The target is a DUF6968 family protein from unclassified Neisseria, and the sequence may cover just one of its domains.

Target sequence: MTKTALLSRHNAFAHRVLEVAGQPGETVEVFIGKPEIYHDNEEEWIRHYRIVGAGKDFNFGVIGIDGIQALQHALTLIDASIIGADMQLTWLGQDDLGFVKSETS

Starting minibinder: HNNRRVLVRLVAPGDPENFAEVMIPQIKGLIEIVKESEEIEEEEKEELIEELEELEEEAIEAKENGDEEEIEKIAAKFNRLYARLFILMLEANQ

Modelled complex:
Amino acid sequence: MTKTALLSRHNAFAHRVLEVAGQPGETVEVFIGKPEIYHDNEEEWIRHYRIVGAGKDFNFGVIGIDGIQALQHALTLIDASIIGADMQLTWLGQDDLGFVKSETS
Amino acid sequence: HNNRRVLVRLVAPGDPENFAEVMIPQIKGLIEIVKESEEIEEEEKEELIEELEELEEEAIEAKENGDEEEIEKIAAKFNRLYARLFILMLEANQ
């Protein structure tokens, strides 16, 4: 979509605040946009997401066959982005950020 | 047997240079996700990791050169590799 649709808490469908490990009070916010049909093709659904804070501002859209698949892609790619940028985040005091199901031993 | 349709296509956030900058962390993170997976067969892991590492190198070089045509090719490769990973994860959870 356009740069005029930057995600924030005012237009996001979902929002999570993460804590930067070792830096009290510093946060990273994750926003996920509403499901949208891409270019009037009912088989192309886009979900926008944004990861902003700690000197990063990642914005992406990802298309899936429907709004659920696109959400699954967004959650995985959010997780991948945080790992790959080495952001060292916690959620509710835990290293598991809750975007993708993790296995417990 | 599961014959679900999978579509993956990344949409650029603006200019191509910014696209590459945002893609590089995603590629790096996917490599780690694949390495830590207990659900993907070892042969497929090695193959995916090799391709993703090559893609990461291409993305870094394309970003440094500002090569828009190369960035588009990298996005297409990313879409195919991620779709393959997504399918493997779905099959493992069957």

All structures and binding outcomes here are computer predictions, not measurements.

The first variant makes two substitutions in the binder, V11F and F19L. V11, on the binder's strand, pairs its backbone with target G61 and packs against target Y38, I46, G61 and I63. F19, in helix 1, rests on target F60. Predicted binding is essentially unchanged, so the starting design remains the incumbent, the best so far. F11 keeps valine's contacts, while L19 loses hold of F60. Binder L10 also leaves target V62, and binder Q26 loses its hydrogen bond to target Y49. The site around position 11 appears to have room for a ring.

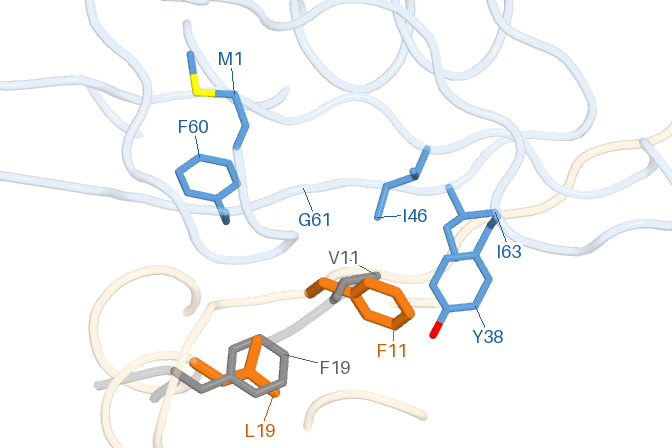
V11F and F19L near target Y38, I46, F60, G61 and I63, with old side chains in gray, new ones in orange and target residues in blue. Here and below, any dashes link polar atoms that lie close in one sampled model; the description keeps to bonds found in a majority of the models.

E51D shortens an acidic side chain in helix 2 that has no stable contact with the target. The prediction hardly moves, and the incumbent stays. Aspartate makes no lasting contact either, as expected for a conservative change away from the interface.

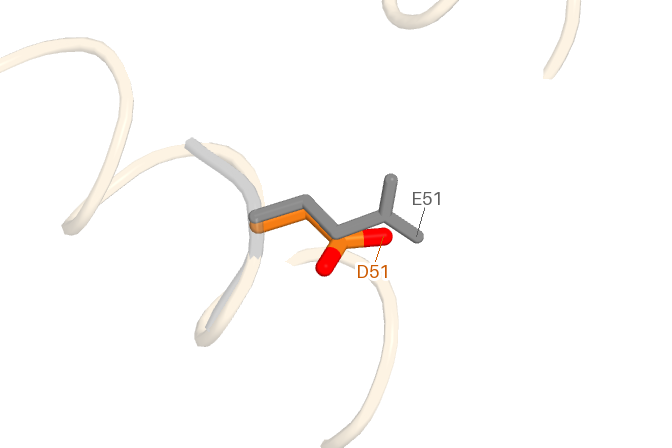
E51D, with no target residue near enough to be drawn.

R9K and L10H alter neighbors on the strand. R9 forms a salt bridge with target E44 and both packs and pairs backbones with target I63, while L10 lies against target F60 and V62. Predicted binding is about the same, and neither is adopted. Lysine reproduces arginine's interactions, suggesting that either long, positive side chain serves. H10 keeps F60 and trades V62 for target L77, and binder V11 stops packing on target G61.

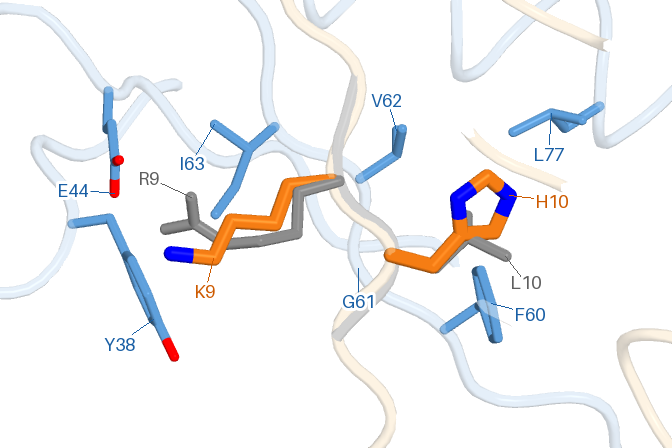
R9K and L10H with target E44, F60, V62, I63 and L77.

I33V removes a carbon from a helix 1 residue that packs against A80 and I83 on the target's helix. The variant is predicted to bind worse and is dropped. Valine only grazes target D79 and I83, so it is probably too short to cover this hydrophobic patch.

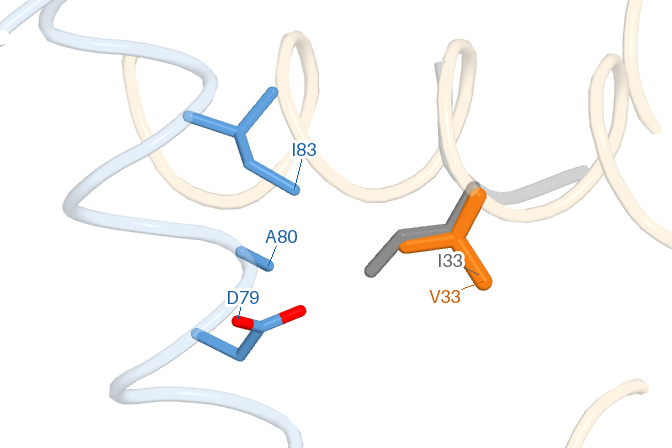
I33V beside target D79, A80 and I83.

I33W puts a large ring in place of the same isoleucine, the partner of target A80 and I83. The result is a predicted loss, and isoleucine stays. Tryptophan packs on target T76 and V100 and hydrogen-bonds to target D79, but gives up both original partners. New contacts apparently do not make up for a poor fit to that patch.

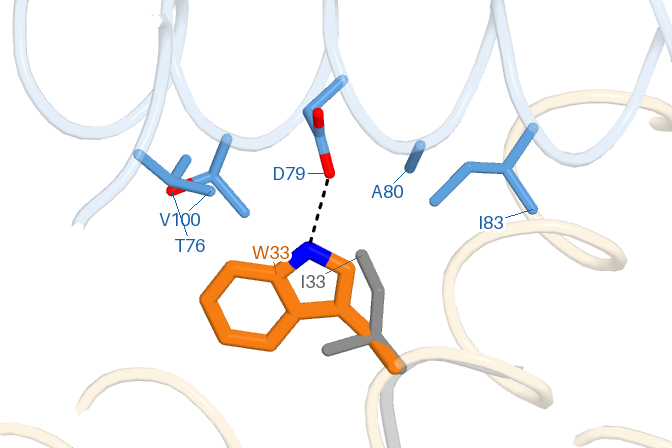
I33W among target T76, D79, A80, I83 and V100.

L7K changes a loop residue just ahead of the strand. Leucine packs along target E44, I63, G64 and I65, and its backbone hydrogen-bonds to target Q69 and H73. Predicted binding is improved, and this variant becomes the incumbent. Lysine preserves all of that and adds a salt bridge to E44. Its hydrocarbon stem can pack as leucine does, while its tip offers the acid a polar partner, the likely source of the gain.

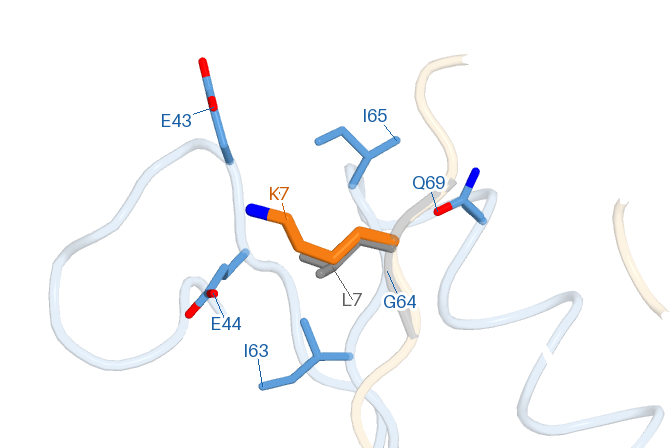
L7K with target E43, E44, I63, G64, I65 and Q69.

M23Y and G29N both fall in helix 1. In the incumbent, M23 brushes target F60, and G29 lies in light contact with target A80, I83 and G84. The variant is predicted to bind far worse and is discarded. No reliable bound arrangement emerges, so there are no new contacts to read. Glycine may let the two helices approach more closely than asparagine allows, but the bulky tyrosine could also be responsible.

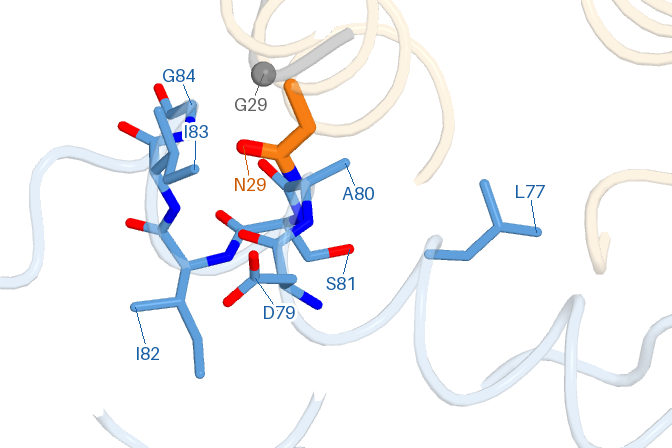
G29N overlaid on the earlier design's pose, near target A80, I83 and G84.

Next come L10P and F86I. Binder L10 touches target F60 and V62, and F86, in helix 3, packs against target Q69, Q72 and H73. Predicted binding is reduced, leaving the incumbent in place. P10 retains only F60, and I86 has no lasting contact. Binder M23 settles onto F60, but binder K7 and Q26 stop packing on target I63 and S81, respectively. Either substitution could be costly: proline tends to distort a strand, and isoleucine lacks phenylalanine's reach.

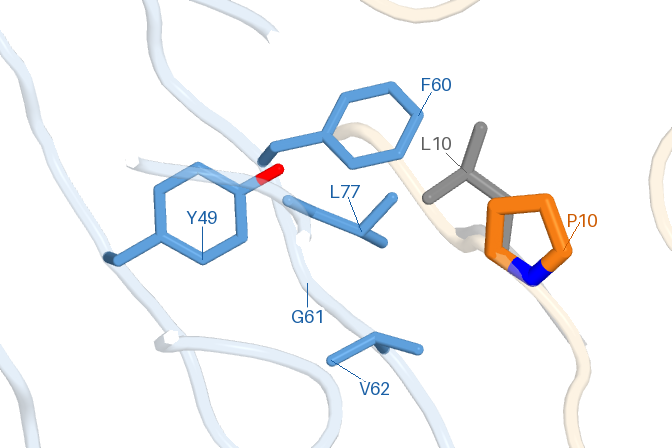
L10P near target F60, G61, V62 and L77.

I33L exchanges the isoleucine on target A80 and I83 for its isomer. Predicted binding holds level, and the incumbent is retained. Leucine packs on the same pair. Taken with valine and tryptophan, this suggests that position 33 needs a medium-sized aliphatic side chain, with its branching less important.

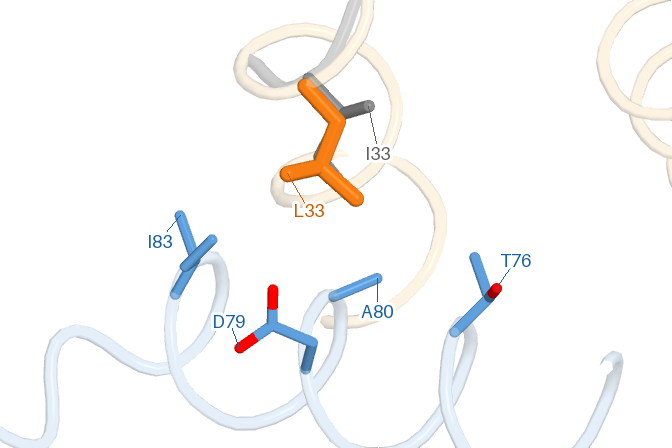
I33L against target T76, D79, A80 and I83.

Another variant combines F19L with K28P in helix 1, where F19 contacts target F60 and K28 contacts target G84. The pair brings a predicted loss and is set aside. L19 again lets go of F60, while P28 still meets G84. Elsewhere on the helix, binder V22 loses target F58, P25 loses target G84, and I33 loses target I83. Such scattered losses fit a helix bent by proline. F19L is tolerated alongside V11F, which also casts suspicion on K28P, though neither is tested alone.

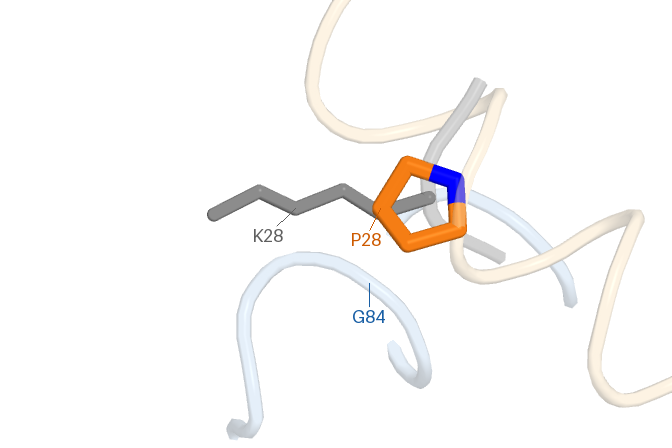
K28P next to target G84.

R4D reverses the charge of a loop residue with no stable target contact, and P25Y replaces a helix 1 proline that packs on target F58, G84 and A85. This variant is predicted to bind better and takes over as incumbent, with both substitutions joining L7K. D4 just grazes target I65, and Y25 keeps proline's partners. A ring could cover them more fully, and removing proline may steady the helix, but the altered charge at position 4 may contribute too.

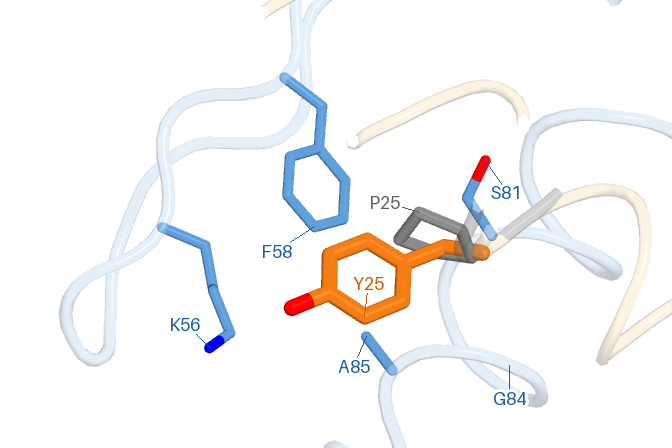
P25Y with target K56, F58, S81, G84 and A85.

Y25F removes the hydroxyl from the ring lying on target F58, G84 and A85. It comes with E38K, at a loop residue that skims target T104. There is no appreciable predicted change, so Y25 and E38 stay. F25 packs on the same residues, and K38 has no persistent contact. The hydroxyl therefore seems dispensable.

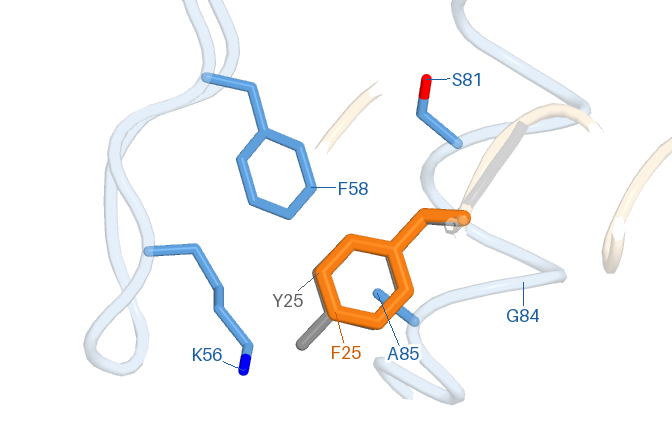
Y25F with target K56, F58, S81, G84 and A85.

K7Y replaces the lysine that forms a salt bridge with target E44 and, in the incumbent, also hydrogen-bonds to the backbone of target E43. Predicted binding is comparable, and lysine is kept. Tyrosine maintains the packing and the backbone bonds to target Q69 and H73. It lacks the link to E43 but hydrogen-bonds to E44. A positive charge thus looks optional: lysine and tyrosine both give E44 a polar partner, which leucine cannot.

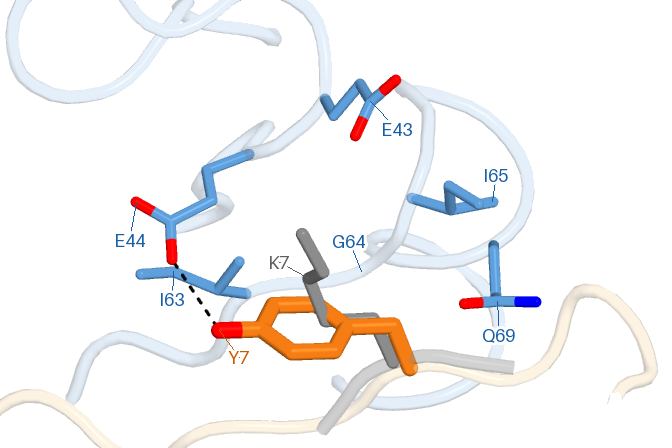
K7Y with target E43, E44, I63, G64, I65 and Q69.

V8I enlarges a loop residue resting on target H73, and M23I changes the methionine that brushes target F60. The variant is predicted to bind worse and is not carried forward. Yet I8 adds target V62 to H73, I23 packs on F60, and binder Q26 gains a hydrogen bond to target S81. These contacts do not explain the loss, and neither substitution can be singled out.

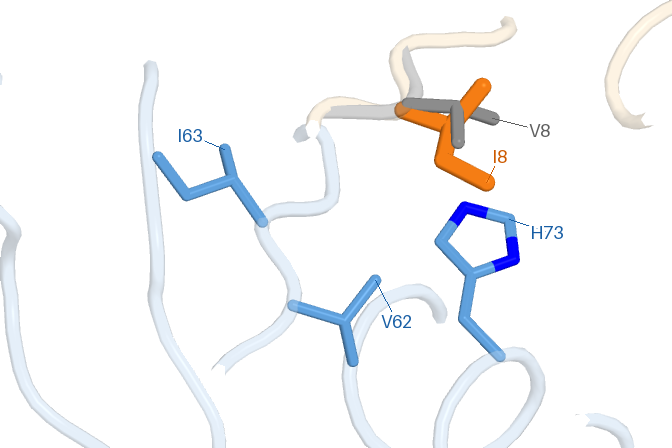
V8I near target V62, I63 and H73.

P13V changes the loop after the strand, where proline now only skims target N59. N18H changes a helix 1 residue in faint contact with target D57. Together they give a predicted gain, and both enter the new incumbent. V13 packs on target N59 and F60, while H18 packs on target F58 and hydrogen-bonds to the backbone of N59. Both now engage the target's strand, plausibly extending the interface, though their shares cannot be separated.

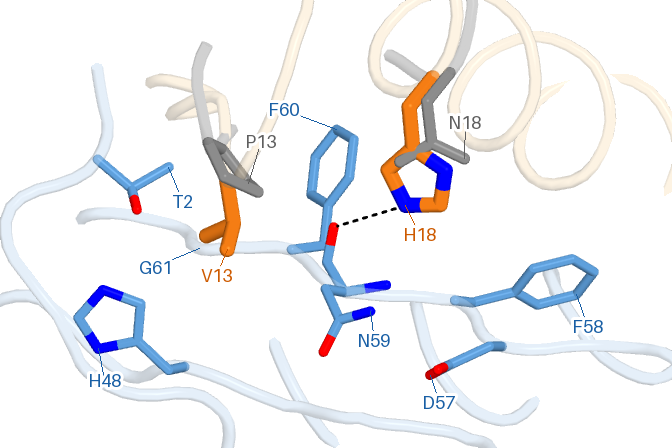
P13V and N18H along target D57, F58, N59, F60 and G61.

V11R replaces the valine that meets target Y38, I46, G61 and I63, and N93Q alters a helix 3 residue with no stable target contact. Predicted binding is much as before, so the incumbent stands. R11 keeps the packing and the backbone pairing with G61 and adds a hydrogen bond to Y38, while Q93 stays unengaged. With valine, phenylalanine and arginine all accommodated, position 11 may matter more for its backbone and general packing than for a particular side chain.

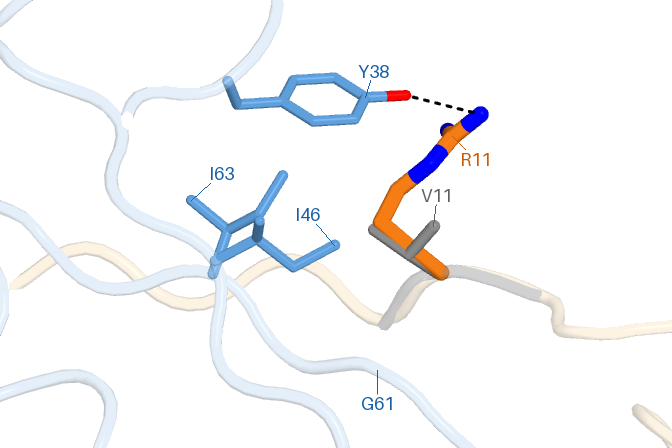
V11R with target Y38, I46, G61 and I63.

V22I is paired with I33L. Binder V22 packs on target F58 and F60, and I33 on target A80 and I83. The prediction is again level, and neither is taken up. Both new residues keep those partners, although binder H18 no longer packs on F58. Since I33L is neutral alone, the extra carbon at position 22 probably makes little difference.

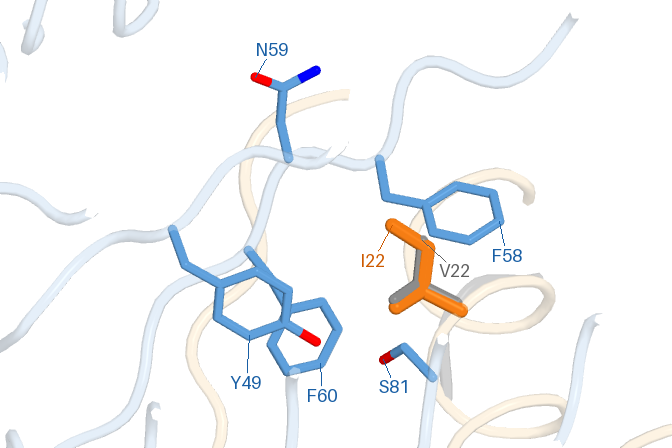
V22I near target Y49, F58, N59, F60 and S81.

The best design overall carries R4D, L7K, P13V, N18H and P25Y. It is predicted to bind far better than the starting design, with a confidently modelled interface.

Final minibinder: HNNDRVKVRLVAVGDPEHFAEVMIYQIKGLIEIVKESEEIEEEEKEELIEELEELEEEAIEAKENGDEEEIEKIAAKFNRLYARLFILMLEANQ

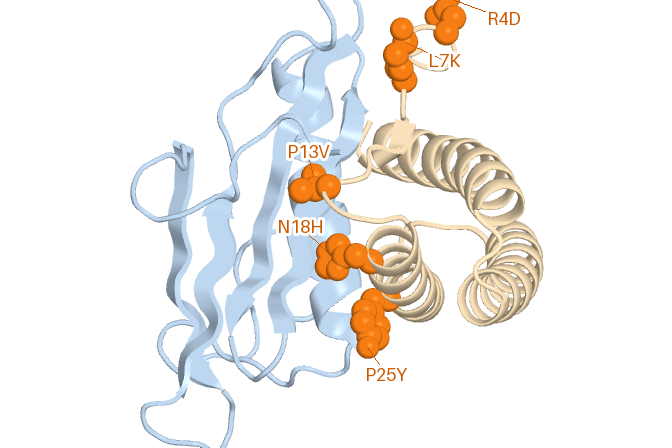
The whole final complex, with the target in pale blue, the binder in pale orange and side chains that differ from the start as orange spheres.

The predictions favor a binder that grips both the target's strand and its neighboring helix. Binder positions 9 and 11 pair their backbones with target I63 and G61, and position 11 accepts varied side chains. Target E44 is best served by arginine or lysine at binder position 9 and by a side chain at 7 that both packs and offers a polar tip, such as lysine or tyrosine.

Target F58 and F60 gather mostly hydrophobic partners: binder L10, V13, H18, F19, V22 and an aromatic ring at 25, with Q26 also hydrogen-bonding to target Y49. The support for V13, H18 and the ring comes from paired substitutions. Along the target's helix, A80 and I83 favor isoleucine or leucine at binder position 33. Binder F78, Y82 and F86 cover the stretch from target Q69 to L77, although none is varied alone.

The predictions argue against valine or tryptophan at binder position 33. They also disfavor M23Y with G29N, most strongly, as well as V8I with M23I and the variants that put proline into the strand at 10 or the helix at 28, though in each the blame may be shared. Added contacts alone do not ensure a predicted gain, so the safer course is to preserve the existing fit and match new chemistry to the target residue beside it.